Mutating a minibinder against a YtzH-like protein from Virgibacillus

The target, a YtzH-like protein: MLTVNDQLTVLHDILTEQSEECCGDINEYKQIKRIIQTLMANESITDEELLSLLPEIYNYGIQGEQAQNLEEHVTTNKGNIETWTSHIIQSNLE

The starting binder, 65 residues long: SRVMKKAIKLAKKYDLNVLEDLMKLTNDLRKLKAKSSPKDAKIVRKFAKVIRKMIVEKNEIEEAQ

The site was largely helical. It offered hydrophobic side chains (Met1 and Leu2 on the N-terminal loop, then Val10, Ile14 and Ile35), an acidic stretch (Asp13, Glu17, Glu20, Glu21, Asp25 and Glu28), and a polar group including Gln31, Arg34 and Thr38. The binder met it with helices 2 and 3. Its Leu19, Met23, Asn59 and Glu62 gathered around the target's N-terminus, its Arg30, Lys33, Arg45, Lys49 and Arg52 paired with the acidic stretch, and its Glu60 and Glu63 paired with target Arg34.

All structures and effects on binding were computed, not measured. Each trial was compared with the parent sequence, meaning the best design up to that point.

Trial 1. For binding to the target, E20L was predicted to be detrimental. Binder Glu20, on helix 2, had no lasting contact, whereas leucine lay against target Leu2 and Asp6. Binder Leu16 replaced Leu19 on target Met1 and Leu2, and binder Met23 lost Leu2. The new packing apparently came at the price of a better arrangement.

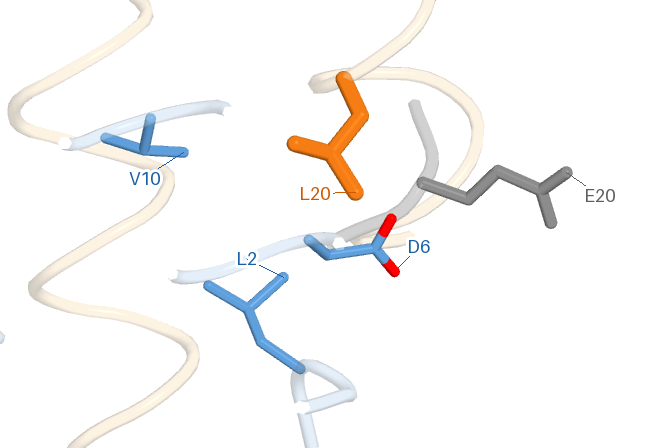
E20L near target Leu2, Asp6 and Val10, with the old binder laid onto the new pose (old side chain gray, new one orange, target residues blue). In every panel, a dashed line is a polar contact in that particular model; the text goes by what most predictions agree on, which may be fewer bonds.

Trial 2. The predicted change in binding for E20G with T26R was an increase. On helix 2, position 20 stayed out of contact, while Arg26 formed a salt bridge with target Asp13, which threonine had only grazed. That longer, charged side chain was the likeliest cause, although neither mutation was tried alone. Binder Lys33 lost its bridge to target Glu20. Both mutations entered the parent sequence.

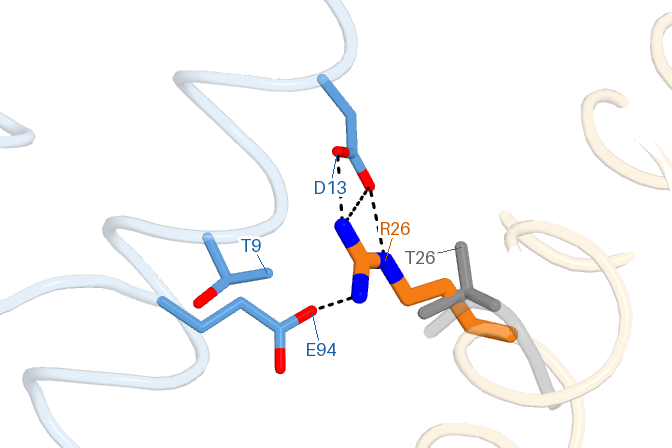
T26R with target Thr9, Asp13 and Glu94.

Trial 3. When V56I was modeled, the complex was destabilized. Val56, on helix 3, had rested against target Gln31 and Arg34; isoleucine kept Gln31 but exchanged Arg34 for Val10. Binder Glu63 also lost its hold on target Thr38, suggesting that the extra bulk disturbed the end of the helix.

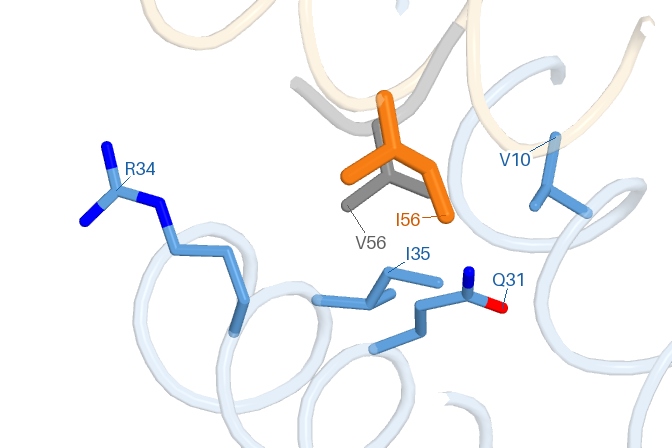
V56I among target Val10, Gln31, Arg34 and Ile35.

Trial 4. Introduced together, R26A, E62D and E63M compromised the predicted affinity. Alanine gave up the salt bridge to target Asp13, and the shorter Asp62 lost the hydrogen bond to the backbone of target Met1. Met63 still lay against target Met1 and Thr38, without a hydrogen bond. Any of these losses could have outweighed the bridges that binder Lys33 gained to target Glu17 and Glu20.

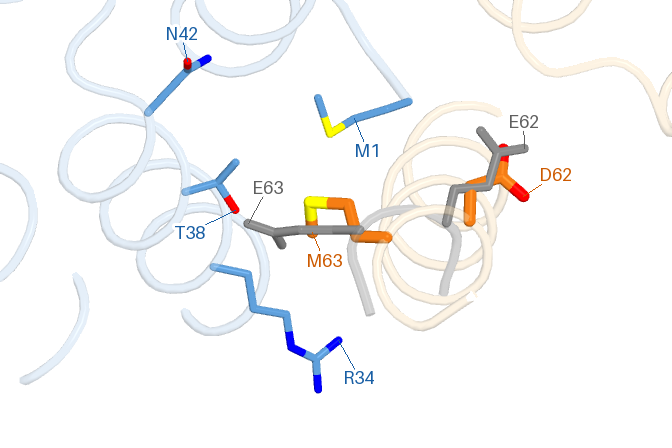
E63M and E62D with target Met1, Arg34, Thr38 and Asn42.

Trial 5. With R30Q and K53E in the binder, the complex was expected to be about as stable as before. Arg30, on helix 2, had no persistent contact in this parent sequence, and glutamine only brushed target Asp13. Position 53, on helix 3, stayed at the fringe of target Gln31 with either charge, so little seemed to be at stake. Neither mutation was kept.

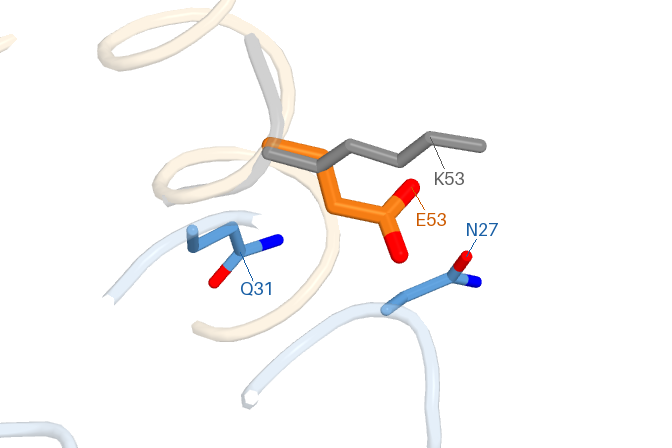
K53E beside target Asn27 and Gln31.

Trial 6. For binding, the combination of M23K, R52H and E60Y was predicted to be severely detrimental. The variant could not be placed reliably, so only the old contacts offered clues. Met23 had covered target Leu2, Asp6 and Val10, and Glu60 had paired with target Arg34. Arg52 had stretched across target Val10 and Ile14 while bonding to Glu17, Glu28 and Gln31. The blame could not be assigned to any one mutation.

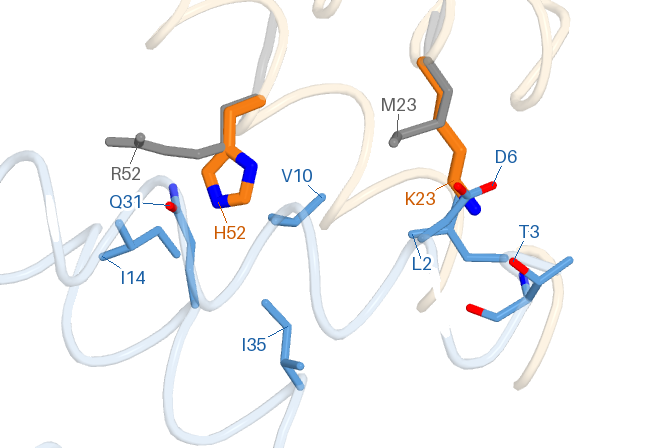
R52H and M23K laid onto the earlier design's pose, with target residues including Leu2, Val10, Ile14 and Gln31.

Trial 7. The computed change in binding for L19S with V56I was a large decrease. Leu19, on helix 2, had nestled against target Met1 and Leu2, which the small, polar serine scarcely reached. Ile56 again met target Val10 and Gln31. Since V56I alone had cost less, the lost hydrophobic packing at position 19 probably deepened the drop.

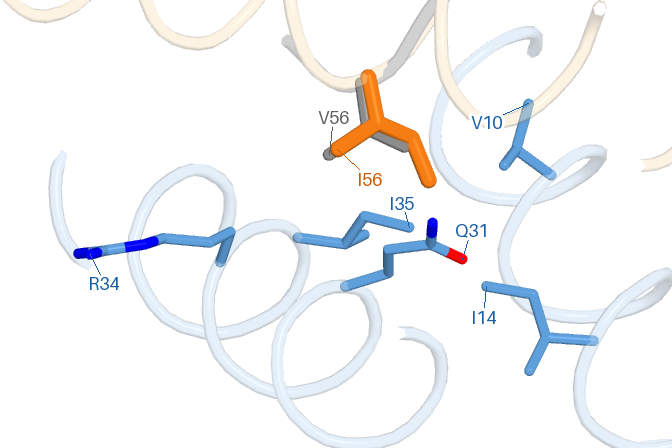
V56I with target Val10, Ile14, Gln31, Arg34 and Ile35.

Trial 8. When G20L, A48L and K53E were modeled, the complex was stabilized. Positions 20 and 48 had no steady contact before or after, and position 53 still only skimmed target Gln31, although binder Val56 gained packing on target Ile35. These contacts explained little. Replacing glycine might have steadied helix 2, but no mutation was isolated. All three joined the parent sequence.

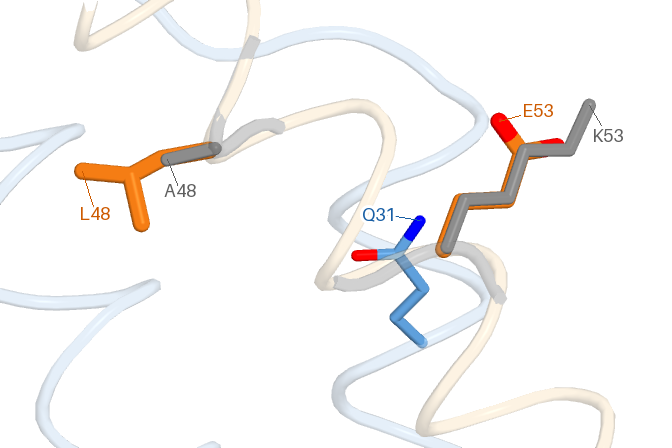
K53E and A48L, shown with target Gln31.

Trial 9. Introduced near the end of helix 3, E63Q roughly conserved the predicted affinity. Glutamine kept the packing against target Met1 and Thr38 and moved its hydrogen bond from Thr38 to Asn42. The negative charge therefore seemed dispensable here. The parent sequence was retained.

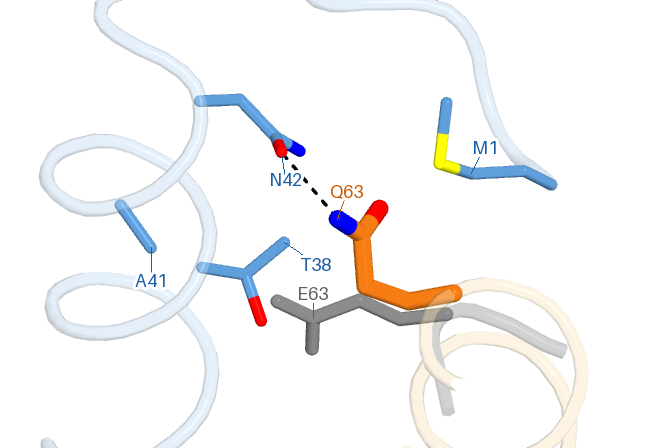
E63Q with target Met1, Thr38, Ala41 and Asn42.

Trial 10. Once the binder acquired R30Q alone, the complex was expected to be more stable. In this parent sequence Arg30 formed a salt bridge with target Asp13, and glutamine made a hydrogen bond instead. The exchange did not obviously explain the gain, though with binder Arg26 already on Asp13, a neutral neighbor may have eased crowding of positive charge. R30Q was carried forward.

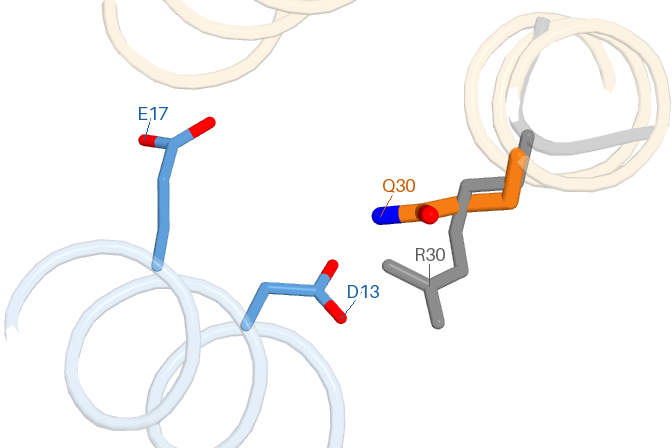
R30Q beside target Asp13 and Glu17.

Trial 11. For binding, V56I with K58Q was predicted to be detrimental. Position 58, on helix 3, made no regular contact as either residue. Ile56 gained target Val10 but left Arg34 and Ile35, and binder Glu63 lost its packing against target Thr38. The resemblance to trial 3 pointed toward V56I.

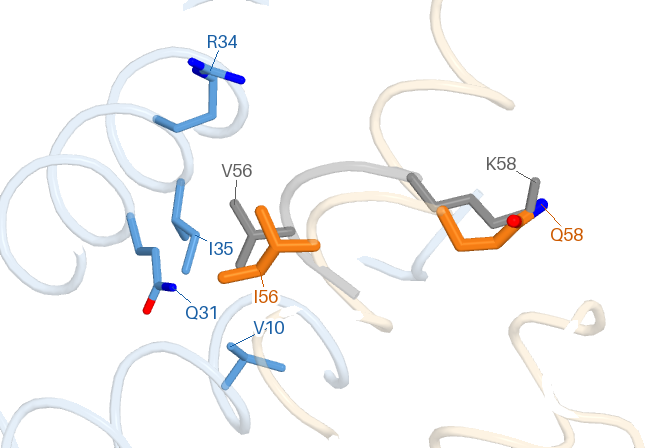
V56I and K58Q with target Val10, Gln31, Arg34 and Ile35.

Trial 12. The predicted change in binding for L19V with E62D was a decrease. Val19 still touched target Met1 and Leu2, and Asp62 kept the hydrogen bond to the Met1 backbone, so the contacts did not account for the loss. Both side chains were shorter and may have fitted less snugly.

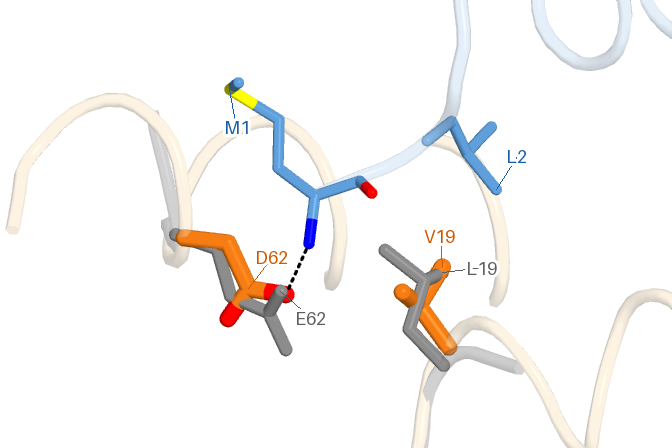
L19V and E62D at target Met1 and Leu2.

Trial 13. When V56I was modeled alone in this parent sequence, the complex was destabilized. Isoleucine again traded target Arg34 and Ile35 for Val10, and binder Glu63 again lost its packing on target Thr38. K58Q had thus not been needed for the decline in trial 11.

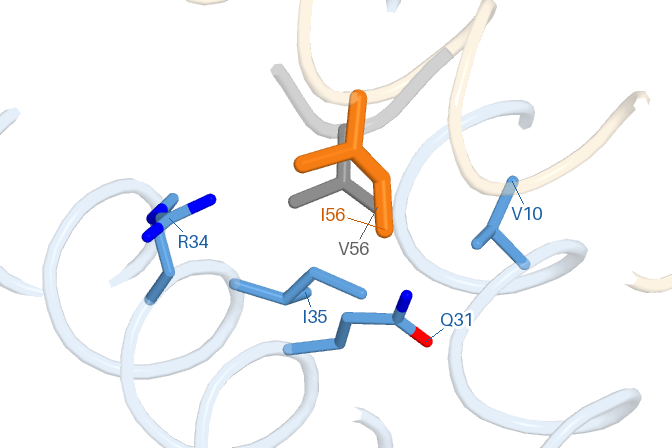
V56I facing target Val10, Gln31, Arg34 and Ile35.

Trial 14. Introduced into helix 1, L10A left the predicted affinity about the same. Neither leucine nor alanine engaged the target, consistent with this helix lying away from the interface. The mutation was not adopted.

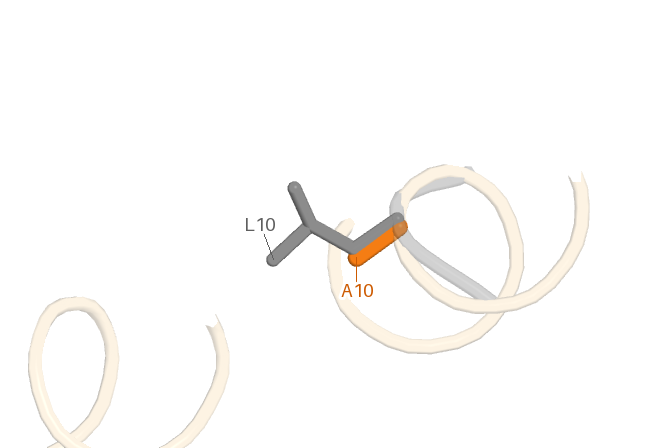
L10A, with no target residue near enough to be drawn.

Trial 15. With L19S alone in the binder, the complex was expected to be far less stable. Serine lost the packing that leucine had made against target Met1 and Leu2. This isolated the effect suspected in trial 7 and suggested that the target's N-terminus needed a sizable hydrophobic partner.

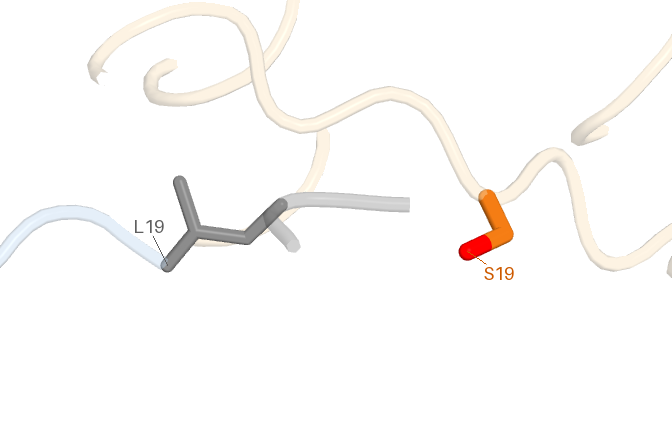
L19S, with the old binder laid onto the new pose and no target residue close enough to draw.

Trial 16. For binding, R26K with N59F was predicted to be strongly detrimental. Lys26 preserved the salt bridge to target Asp13. On helix 3, Phe59 lay against target Leu2, Gln7 and Thr38, but lost asparagine's contact with Met1 and its hydrogen bond to the Leu2 backbone. Binder Arg52 also lost its hydrogen bond to target Gln31. The bulky ring was the likelier culprit, though it was not tested separately.

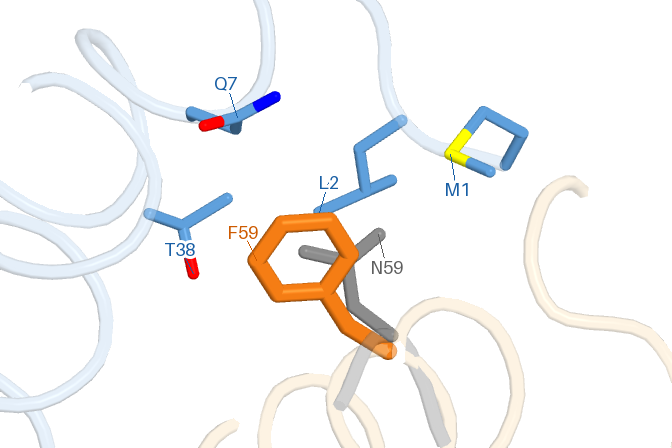
N59F among target Met1, Leu2, Gln7 and Thr38.

Trial 17. The computed change in binding for L10A, L19S and E63M was a large decrease. Ala10 stayed clear of the target, Ser19 again let go of target Met1 and Leu2, and Met63 kept glutamate's packing without its hydrogen bond to target Thr38. L19S alone had been enough for a large drop, so this trial revealed little about methionine.

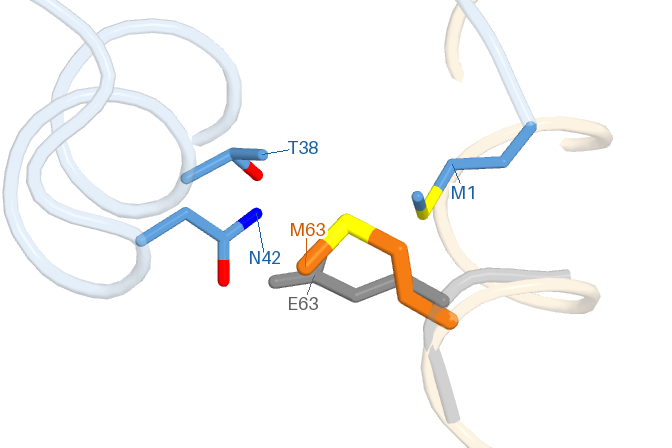
E63M with target Met1, Thr38 and Asn42.

Trial 18. When V56I and E63M were modeled together, the complex was stabilized. Ile56 now reached target Val10 while keeping Gln31, Arg34 and Ile35, and Met63 rested on target Met1 and Thr38. Binder Glu53 gained bonds to target Gln31 and Arg34, while binder Lys49 lost its bridge to target Glu21. Only E63M separated this variant from that of trial 13, so methionine helped in the presence of Ile56, perhaps by keeping the Thr38 packing that glutamate had lost. Both mutations entered the parent sequence.

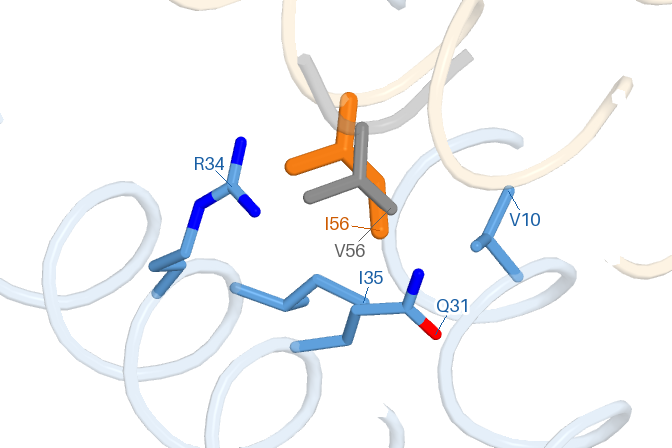
V56I alongside target Val10, Gln31, Arg34 and Ile35.

Trial 19. Introduced into helix 3, R52E and I55L severely compromised the predicted affinity. No trustworthy model of the complex emerged. Ile55 had only grazed target Leu2 and Val10, whereas Arg52 had combined broad packing with salt bridges to target Glu17 and Glu28. Placing a negative charge beside those acids was the probable cause, although I55L could not be excluded.

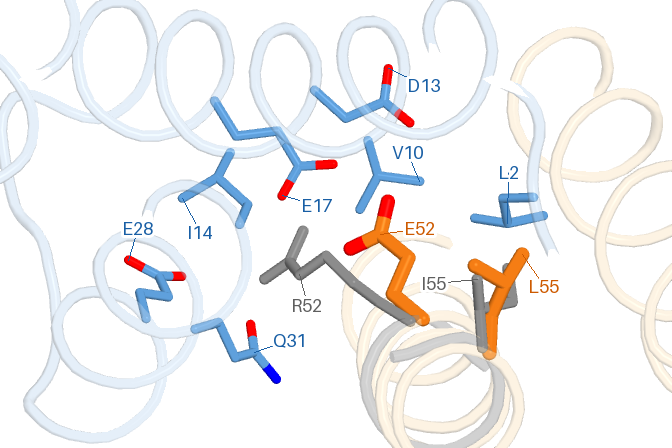
R52E and I55L laid onto the earlier design's pose, with target residues including Val10, Ile14, Glu17, Glu28 and Gln31.

The best design came from trial 18 and was predicted to bind far better than the starting binder, from which it differed by E20L, T26R, R30Q, A48L, K53E, V56I and E63M.

Its sequence: SRVMKKAIKLAKKYDLNVLLDLMKLRNDLQKLKAKSSPKDAKIVRKFLKVIREMIIEKNEIEMAQ

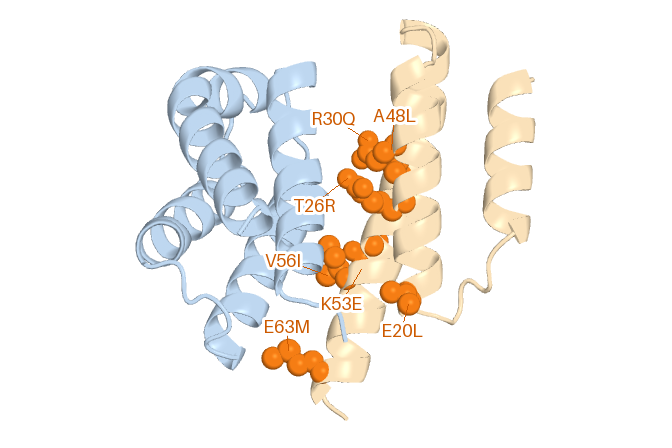
The whole final complex, with the target pale blue, the binder pale orange and the side chains that differ from the start as orange spheres.

Taken together, the predictions favored a binder that enclosed target Met1 and Leu2 with hydrophobic side chains and hydrogen bonds to their backbone. Binder Leu19 had the clearest support, with Met23 adding packing and Asn59 and Glu62 supplying the bonds. Along the target's acidic stretch, the favored binder offered Arg26 to Asp13, Arg52 to Glu17 and Glu28, and Lys49 to Asp25 and Glu28, with Arg45 packed nearby. Positive charge was not preferred everywhere, since neutral glutamine served better at binder position 30 in trial 10. Target Arg34 was met by the binder's acidic Glu53 and Glu60, and isoleucine at binder position 56 was favored only alongside Met63.

The predictions argued against a small polar residue at binder position 19 and against Ile56 beside Glu63. Less certainly, because those mutations came in groups, they also disfavored replacing Arg52, removing the charge at position 26, putting an aromatic ring at 59 or shortening Glu62.